# A helical minibinder on a DUF5606 domain

The surface covered here is a stretch of strands and loops, with hydrophobic and charged side chains interspersed, on the DUF5606 domain-containing protein of Aestuariivivens sediminis. A 64-residue minibinder lies against it with two helices.

Target: MSLEKVLAISGKPGLYRLITQTRSGFVAESLIDKKRLSVRIQQNVSLLSEIAVYTLKEEVPLKQVFENIRNKENGAKTTVKPKDSKDKLEEYFFEVLPDYDEDRVYASDIKKIIQWYNLLHEHNMLDGLDTEIPADTISDEEE

Starting binder: SDPDRRFFFLKAEAQFLLFLIRQRIREYIENGLEFDEEFREYIQHLLEVFYQKLEEMREAERNQ

Co-folded model of the target and the binder:
Amino acid sequence: MSLEKVLAISGKPGLYRLITQTRSGFVAESLIDKKRLSVRIQQNVSLLSEIAVYTLKEEVPLKQVFENIRNKENGAKTTVKPKDSKDKLEEYFFEVLPDYDEDRVYASDIKKIIQWYNLLHEHNMLDGLDTEIPADTISDEEE
Amino acid sequence: SDPDRRFFFLKAEAQFLLFLIRQRIREYIENGLEFDEEFREYIQHLLEVFYQKLEEMREAERNQ
Repeated sequence: MSLEKVLAISGKPGLYRLITQTRSGFVAESLIDKKRLSVRIQQNVSLLSEIAVYTLKEEVPLKQVFENIRNKENGAKTTVKPKDSKDKLEEYFFEVLPDYDEDRVYASDIKKIIQWYNLLHEHNMLDGLDTEIPADTISDEEE
Repeated sequence: SDPDRRFFFLKAEAQFLLFLIRQRIREYIENGLEFDEEFREYIQHLLEVFYQKLEEMREAERNQ
């Protein structure tokens, strides 16, 4: 499973797959309804694989957050629902990522992360999310 | 609305633009295509939007 070419498009629900570049932008396909649309490059579009979540230490890639959720839910959809209260969303996310930065990660972000996880789960795009412990820049502990 | 939230996604947005640039260049090289005016105008446009994202990141960083 790969999150390469998976896109979040500002102002549009769900997630998209990059299909091809055009003369002035690109074509994306909705994971929800499989419909394609032309997107201009001025629109705010994020590669999902490049999104990270703030913590009190270093940022954690969203891929790792999805892995944490998958492990917590034993591969099922989340037990919390996106419409649940702010307190419930925050309590849930604290269990998923205990060090998350509460001043920078809001309940609306948590809701979005949960919605994305459940969408990716529904489309079997979370299979083979290996725990890729970031191979850190090699620590110089030897010659 | 929230500058910190905007910055939260700005890095991923800038990286997408770089991805598009790299993909278009690779496509042209692999297919033996000339870097004609249409290609140069498209890359220039992507770079302009990319630099706008970098400027937005700097502003968001200052508001932290």

Structures and outcomes are computed, not measured: every effect comes from comparing predicted interfaces. Each mutant is built on the running best and judged against it. Replacements always refer to the binder.

## Helix 1 and the central strand

S1N/E13Q leaves predicted affinity about the same. Binder residue 1 makes no lasting contact in either form, and Q13 lies against target N44, V45 and S46 just as the glutamate does, so the charge appears dispensable. The starting design remains the running best.

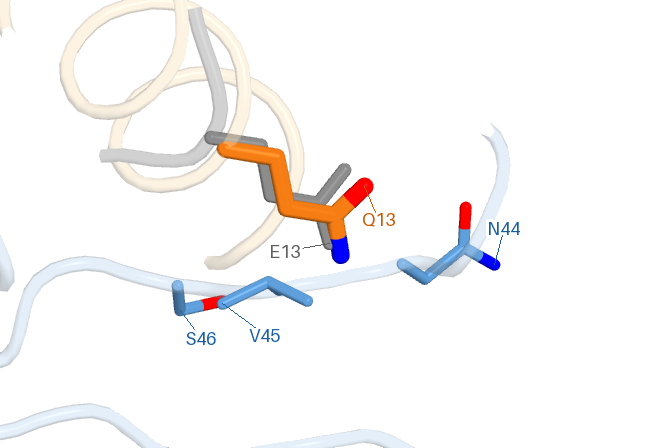
E13Q beside target N44, V45 and S46, with the old side chain gray, the new one orange and target residues blue. Dashes in these pictures mark polar contacts in a single prediction; a bond that most other predictions lack is treated as absent in the text.

With F7L/A12P/E13Q/F19L, predicted affinity is higher. Binder P12 keeps alanine's contacts with target S46, E50 and I51, and a backbone hydrogen bond to target L47 appears. The new leucines reach less far: L7 only grazes target Y54, and L19 keeps target L47 but loses K5 and L18. Closer backbone seating may outweigh these losses, though no single replacement can be credited. All four enter the running best.

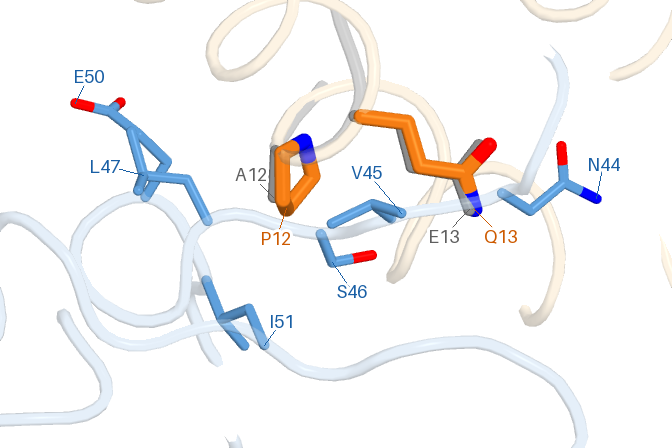
A12P and E13Q against target N44 to L47, E50 and I51.

## The flanks of helix 1

R5T/L17F gives much lower predicted affinity. Binder F17 gains packing against target I41, which leucine merely brushes, but T5 cannot reach target Y106. Losing arginine's long side chain against that ring is a plausible cause.

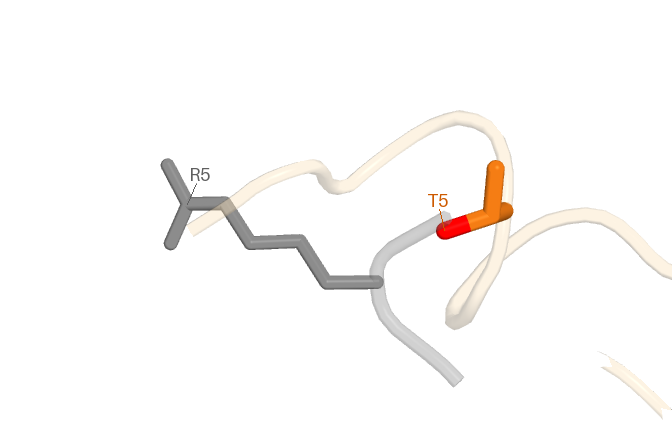
R5T, with the old binder overlaid on the new pose and no target residue near enough to draw.

Predicted affinity is lower for L17I/Q23R. Binder I17 also gains contact with target I41. Binder R23 touches target L18, but gives up glutamine's hydrogen bond to target Q21 and brings a positive charge near target K5, a probable repulsion. Binder R24 also loses its hold on target Q21 and T22.

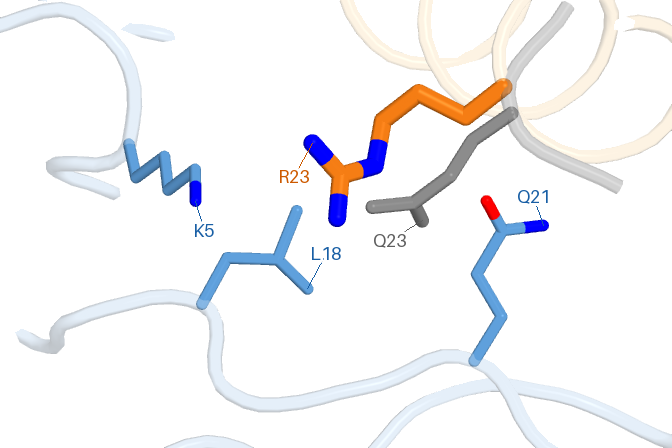
Q23R among target K5, L18 and Q21.

## The middle of helix 1

P12R/F16L/Q23E/R26F has far lower predicted affinity. The model cannot place it reliably, so its contacts are unknown. In the running best, binder P12 sits close to the target backbone, F16 covers target L7, F26, V45 and L47, Q23 bonds to target Q21, and R26 pairs with target E143. Any of these could be disrupted.

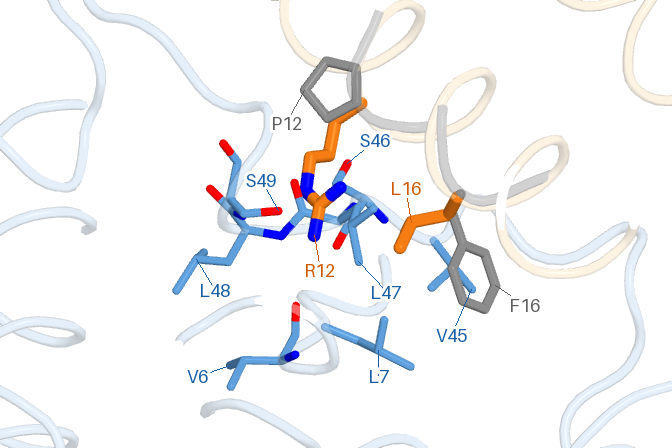
P12R and F16L overlaid on the earlier design's pose, near target L7 and V45 to S49.

For P12A/R24K, predicted affinity is essentially unchanged. Binder A12 keeps all of proline's contacts, including the backbone bond to target L47, so that bond does not require proline. Binder K24 still rests on target Q21 but loses the hydrogen bond to T22. Neither replacement is kept.

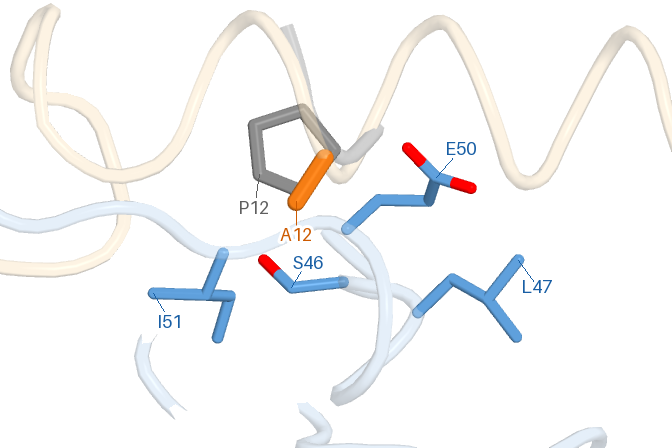
P12A beside target S46, L47, E50 and I51.

## Helix 2 and the periphery

S1N/H45Q yields higher predicted affinity. Binder residue 1 still has no stable partner, while Q45 loses histidine's hydrogen bond to target Q42 and most of its contact with I41. The contacts do not explain the gain. Both replacements join the running best.

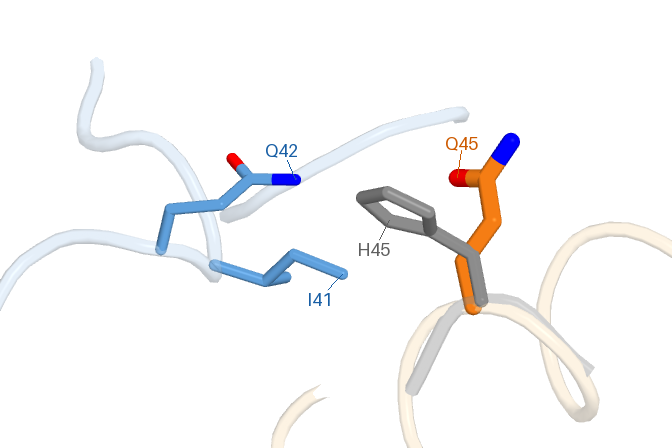
H45Q next to target I41 and Q42.

Predicted affinity comes out lower with F9I/K11R. Binder R11 preserves lysine's salt bridge to target E59, whereas I9 loses the backbone hydrogen bond to target S46 and hardly touches that residue. Beta-branched isoleucine, less suited to helices, may disturb the local geometry.

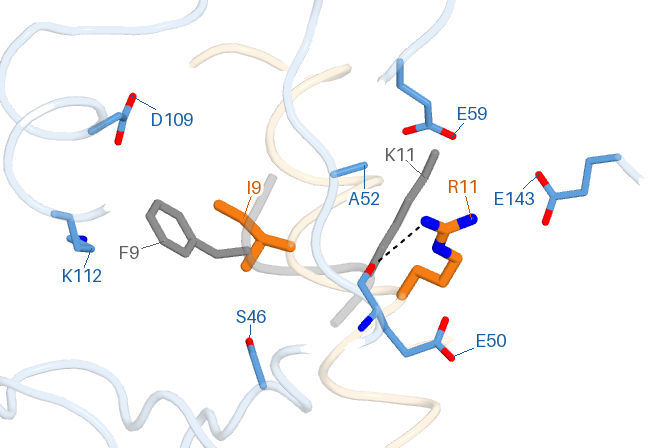
F9I and K11R, with nearby target residues including S46 and E59.

## The target's strand and adjoining loops

In Q13N/R24M, predicted affinity is much lower. Binder N13, one methylene shorter than glutamine, hydrogen bonds to the backbone of target V45 but no longer covers N44 and S46. Binder M24 leans on target Q21 yet cannot bond to T22, and binder Q23 loses its bond to Q21. One new hydrogen bond apparently does not repay these losses.

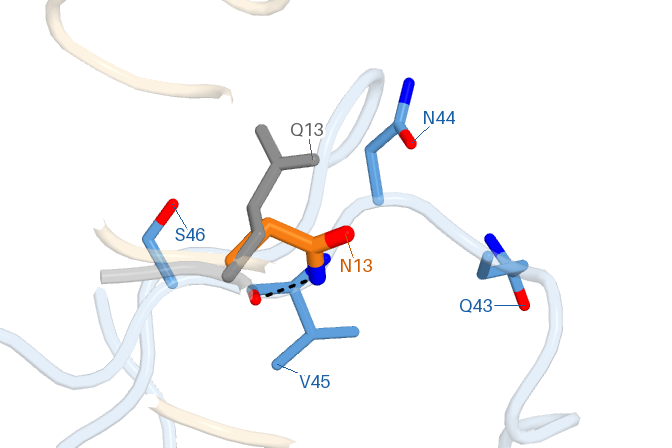
Q13N along target Q43 to S46.

P12K/L20K shows far lower predicted affinity, and no dependable binding arrangement emerges. One lysine enters the close-fitting site at position 12, and the other replaces the leucine resting on target Q21. Crowding or burial of charge could be responsible.

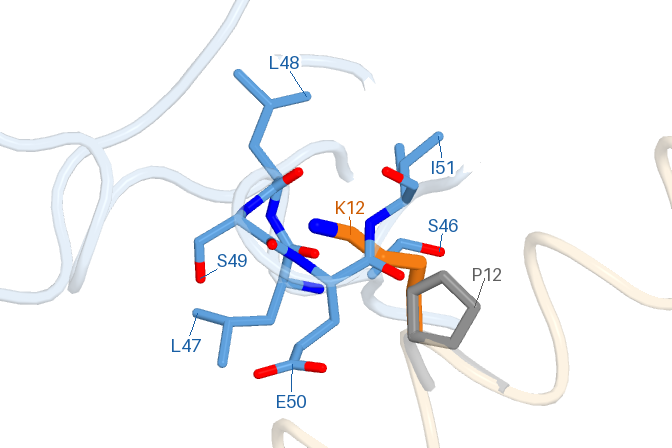
P12K overlaid on the earlier design's pose, beside target S46 to I51.

Predicted affinity is also far lower for P12K/Q13A. Binder K12 touches target S46 and bonds to the backbone of E50, but the I51 packing and the L47 backbone bond disappear. Binder A13 retains only target N44. The whole binder shifts, as might be expected if lysine does not fit where proline does.

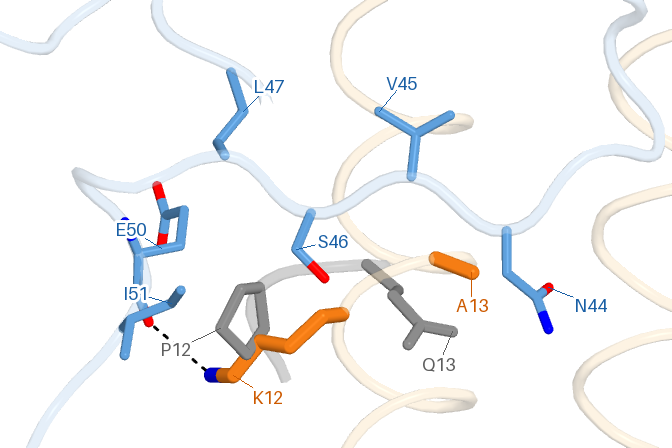
P12K and Q13A facing target N44 to L47, E50 and I51.

P12N/Q15Y/F16Q/R24Q results in much lower predicted affinity, with a placement too uncertain to interpret. The replacements alter binder residues that contact target I51, E50, V45 and T22, respectively. Putting polar glutamine on the hydrophobic patch under position 16 is a likely contributor, but it is not tested alone.

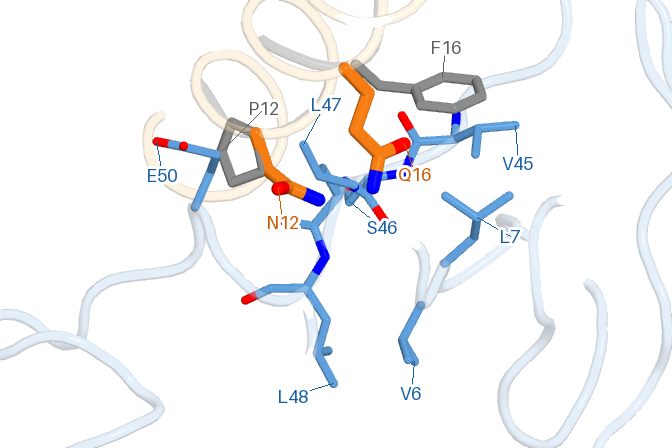
F16Q and P12N overlaid on the earlier design's pose, near target L7, V45 to L48 and E50.

## The first turns of helix 1 and the hydrophobic patch

L7V/F9W has lower predicted affinity. Binder V7, like leucine, only skims target Y54. Binder W9 reaches target I51, D109, K112 and W116 and hydrogen bonds to D109, yet the backbone bonds from binder positions 9 and 12 to target S46 and L47 are gone. The large ring may gain its contacts by unseating the helix.

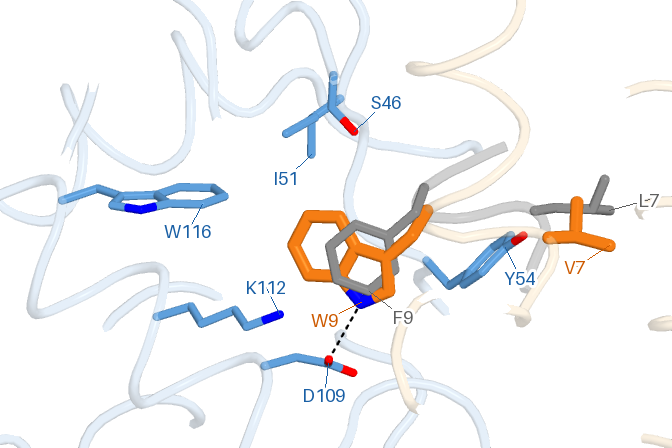
F9W and L7V with target S46, I51, Y54, D109, K112 and W116.

With F9L/R24E, predicted affinity is lower. Binder L9 makes only faint contact with target S46 and I51, losing the S46 backbone bond, and E24 loses the bond to target T22. New hydrogen bonds from binder Q23 to target K5 and from binder Y42 to target G25 seem insufficient compensation.

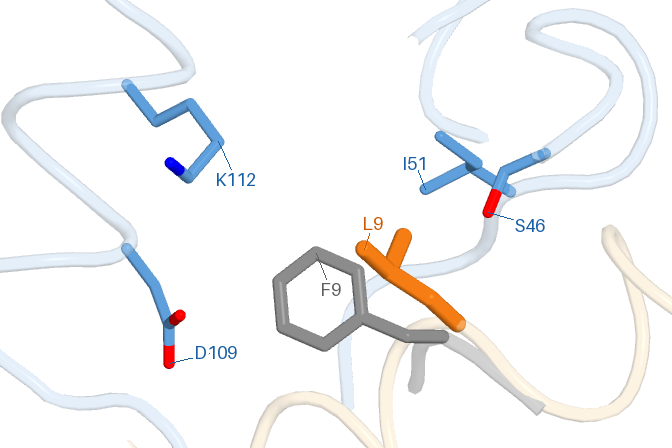
F9L near target S46, I51, D109 and K112.

Much lower predicted affinity follows F8Y/F16V. Binder Y8 trades packing on target I51 and V53 for contact with Y54 and a hydrogen bond to D109. Binder V16 still touches target V45 and L47 but is too short for L7 and F26, probably leaving the hydrophobic patch underfilled. The backbone bond at binder P12 is lost too.

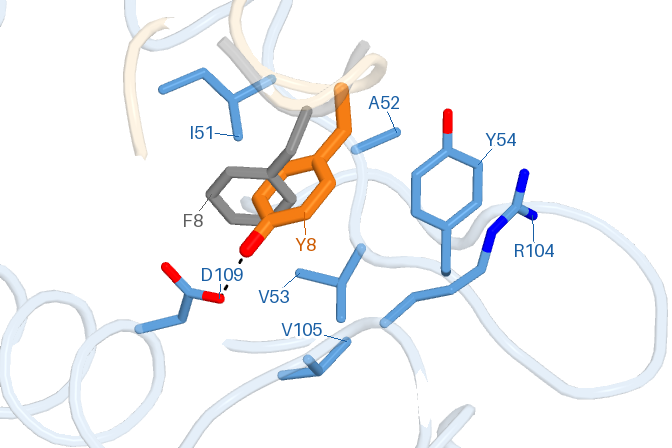
F8Y among target I51 to Y54, R104 and D109.

F9E/F16Y gives far lower predicted affinity. Binder E9 loses the backbone bond to target S46 and scarcely meets it. Binder Y16 keeps target L7, F26 and V45 but loses L47, and its hydroxyl may be costly in such nonpolar surroundings.

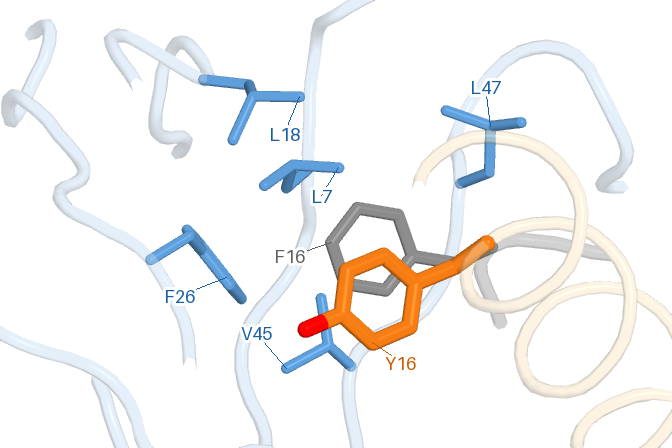
F16Y against target L7, L18, F26, V45 and L47.

For F8N/F9E, predicted affinity is far higher. Binder N8 exchanges packing on target I51 and V53 for contact with Y54 and a hydrogen bond to the backbone of A52, a partner well suited to a short amide. Binder R5 and Y42 gain bonds to the backbone of target R104 and G25, respectively. Binder E9 again hardly meets target S46, so neither F9 nor its backbone bond is essential. Since both mutants carry E9, the contrast with the preceding one points to N8, the retained F16, or both. This becomes the running best.

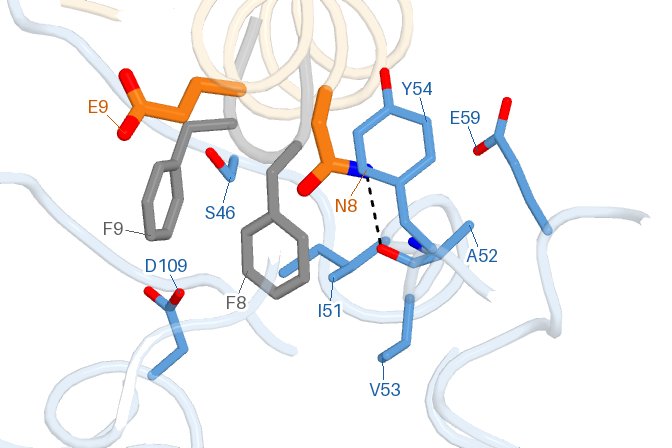
F8N and F9E near target S46, I51 to Y54, E59 and D109.

## The whole interface

The best design overall carries S1N/F7L/F8N/F9E/A12P/E13Q/F19L/H45Q. Its predicted affinity is far higher than that of the start, and its interface is modelled with confidence.

Final binder: NDPDRRLNELKPQAQFLLLLIRQRIREYIENGLEFDEEFREYIQQLLEVFYQKLEEMREAERNQ

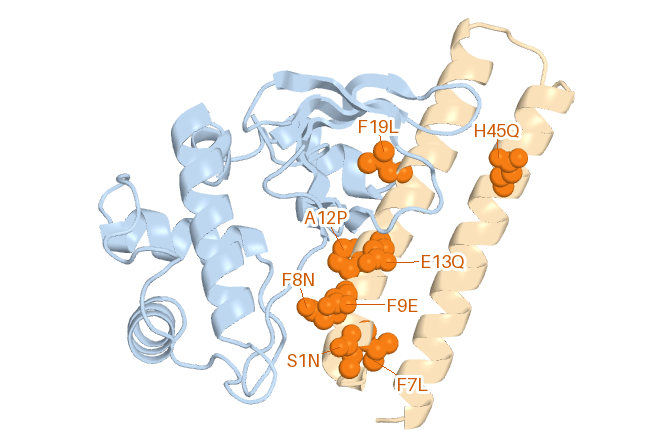
The final complex, with the target pale blue, the binder pale orange and side chains that differ from the start as orange spheres.

Because the replacements come in groups, the preferences of single positions are inferences. At the center, the predictions favor compact proline or alanine at binder position 12, glutamine or glutamate at 13 along target N44 to S46, and phenylalanine at 16 over target L7, F26, V45 and L47.

Near the start of helix 1, they favor arginine at binder position 5, beside target Y106 and D109, and asparagine at 8, bonding to the target backbone, paired with glutamate at 9. Around target Q21, they favor keeping binder L20, neutral Q23 and a basic residue at 24. On helix 2, binder E38 pairs with target R23, Y42 lies along target Q21 to G25, and L46 and V49 cover target I41, although none of these binder positions is varied.

The predictions argue against long charged side chains at binder position 12, shorter ones at 13, smaller or more polar ones at 16, and positive charge near target K5. Added bulk at 9 or 17 brings contacts without a predicted gain; what appears to count more is a helix seated close to the target backbone with the hydrophobic patch filled.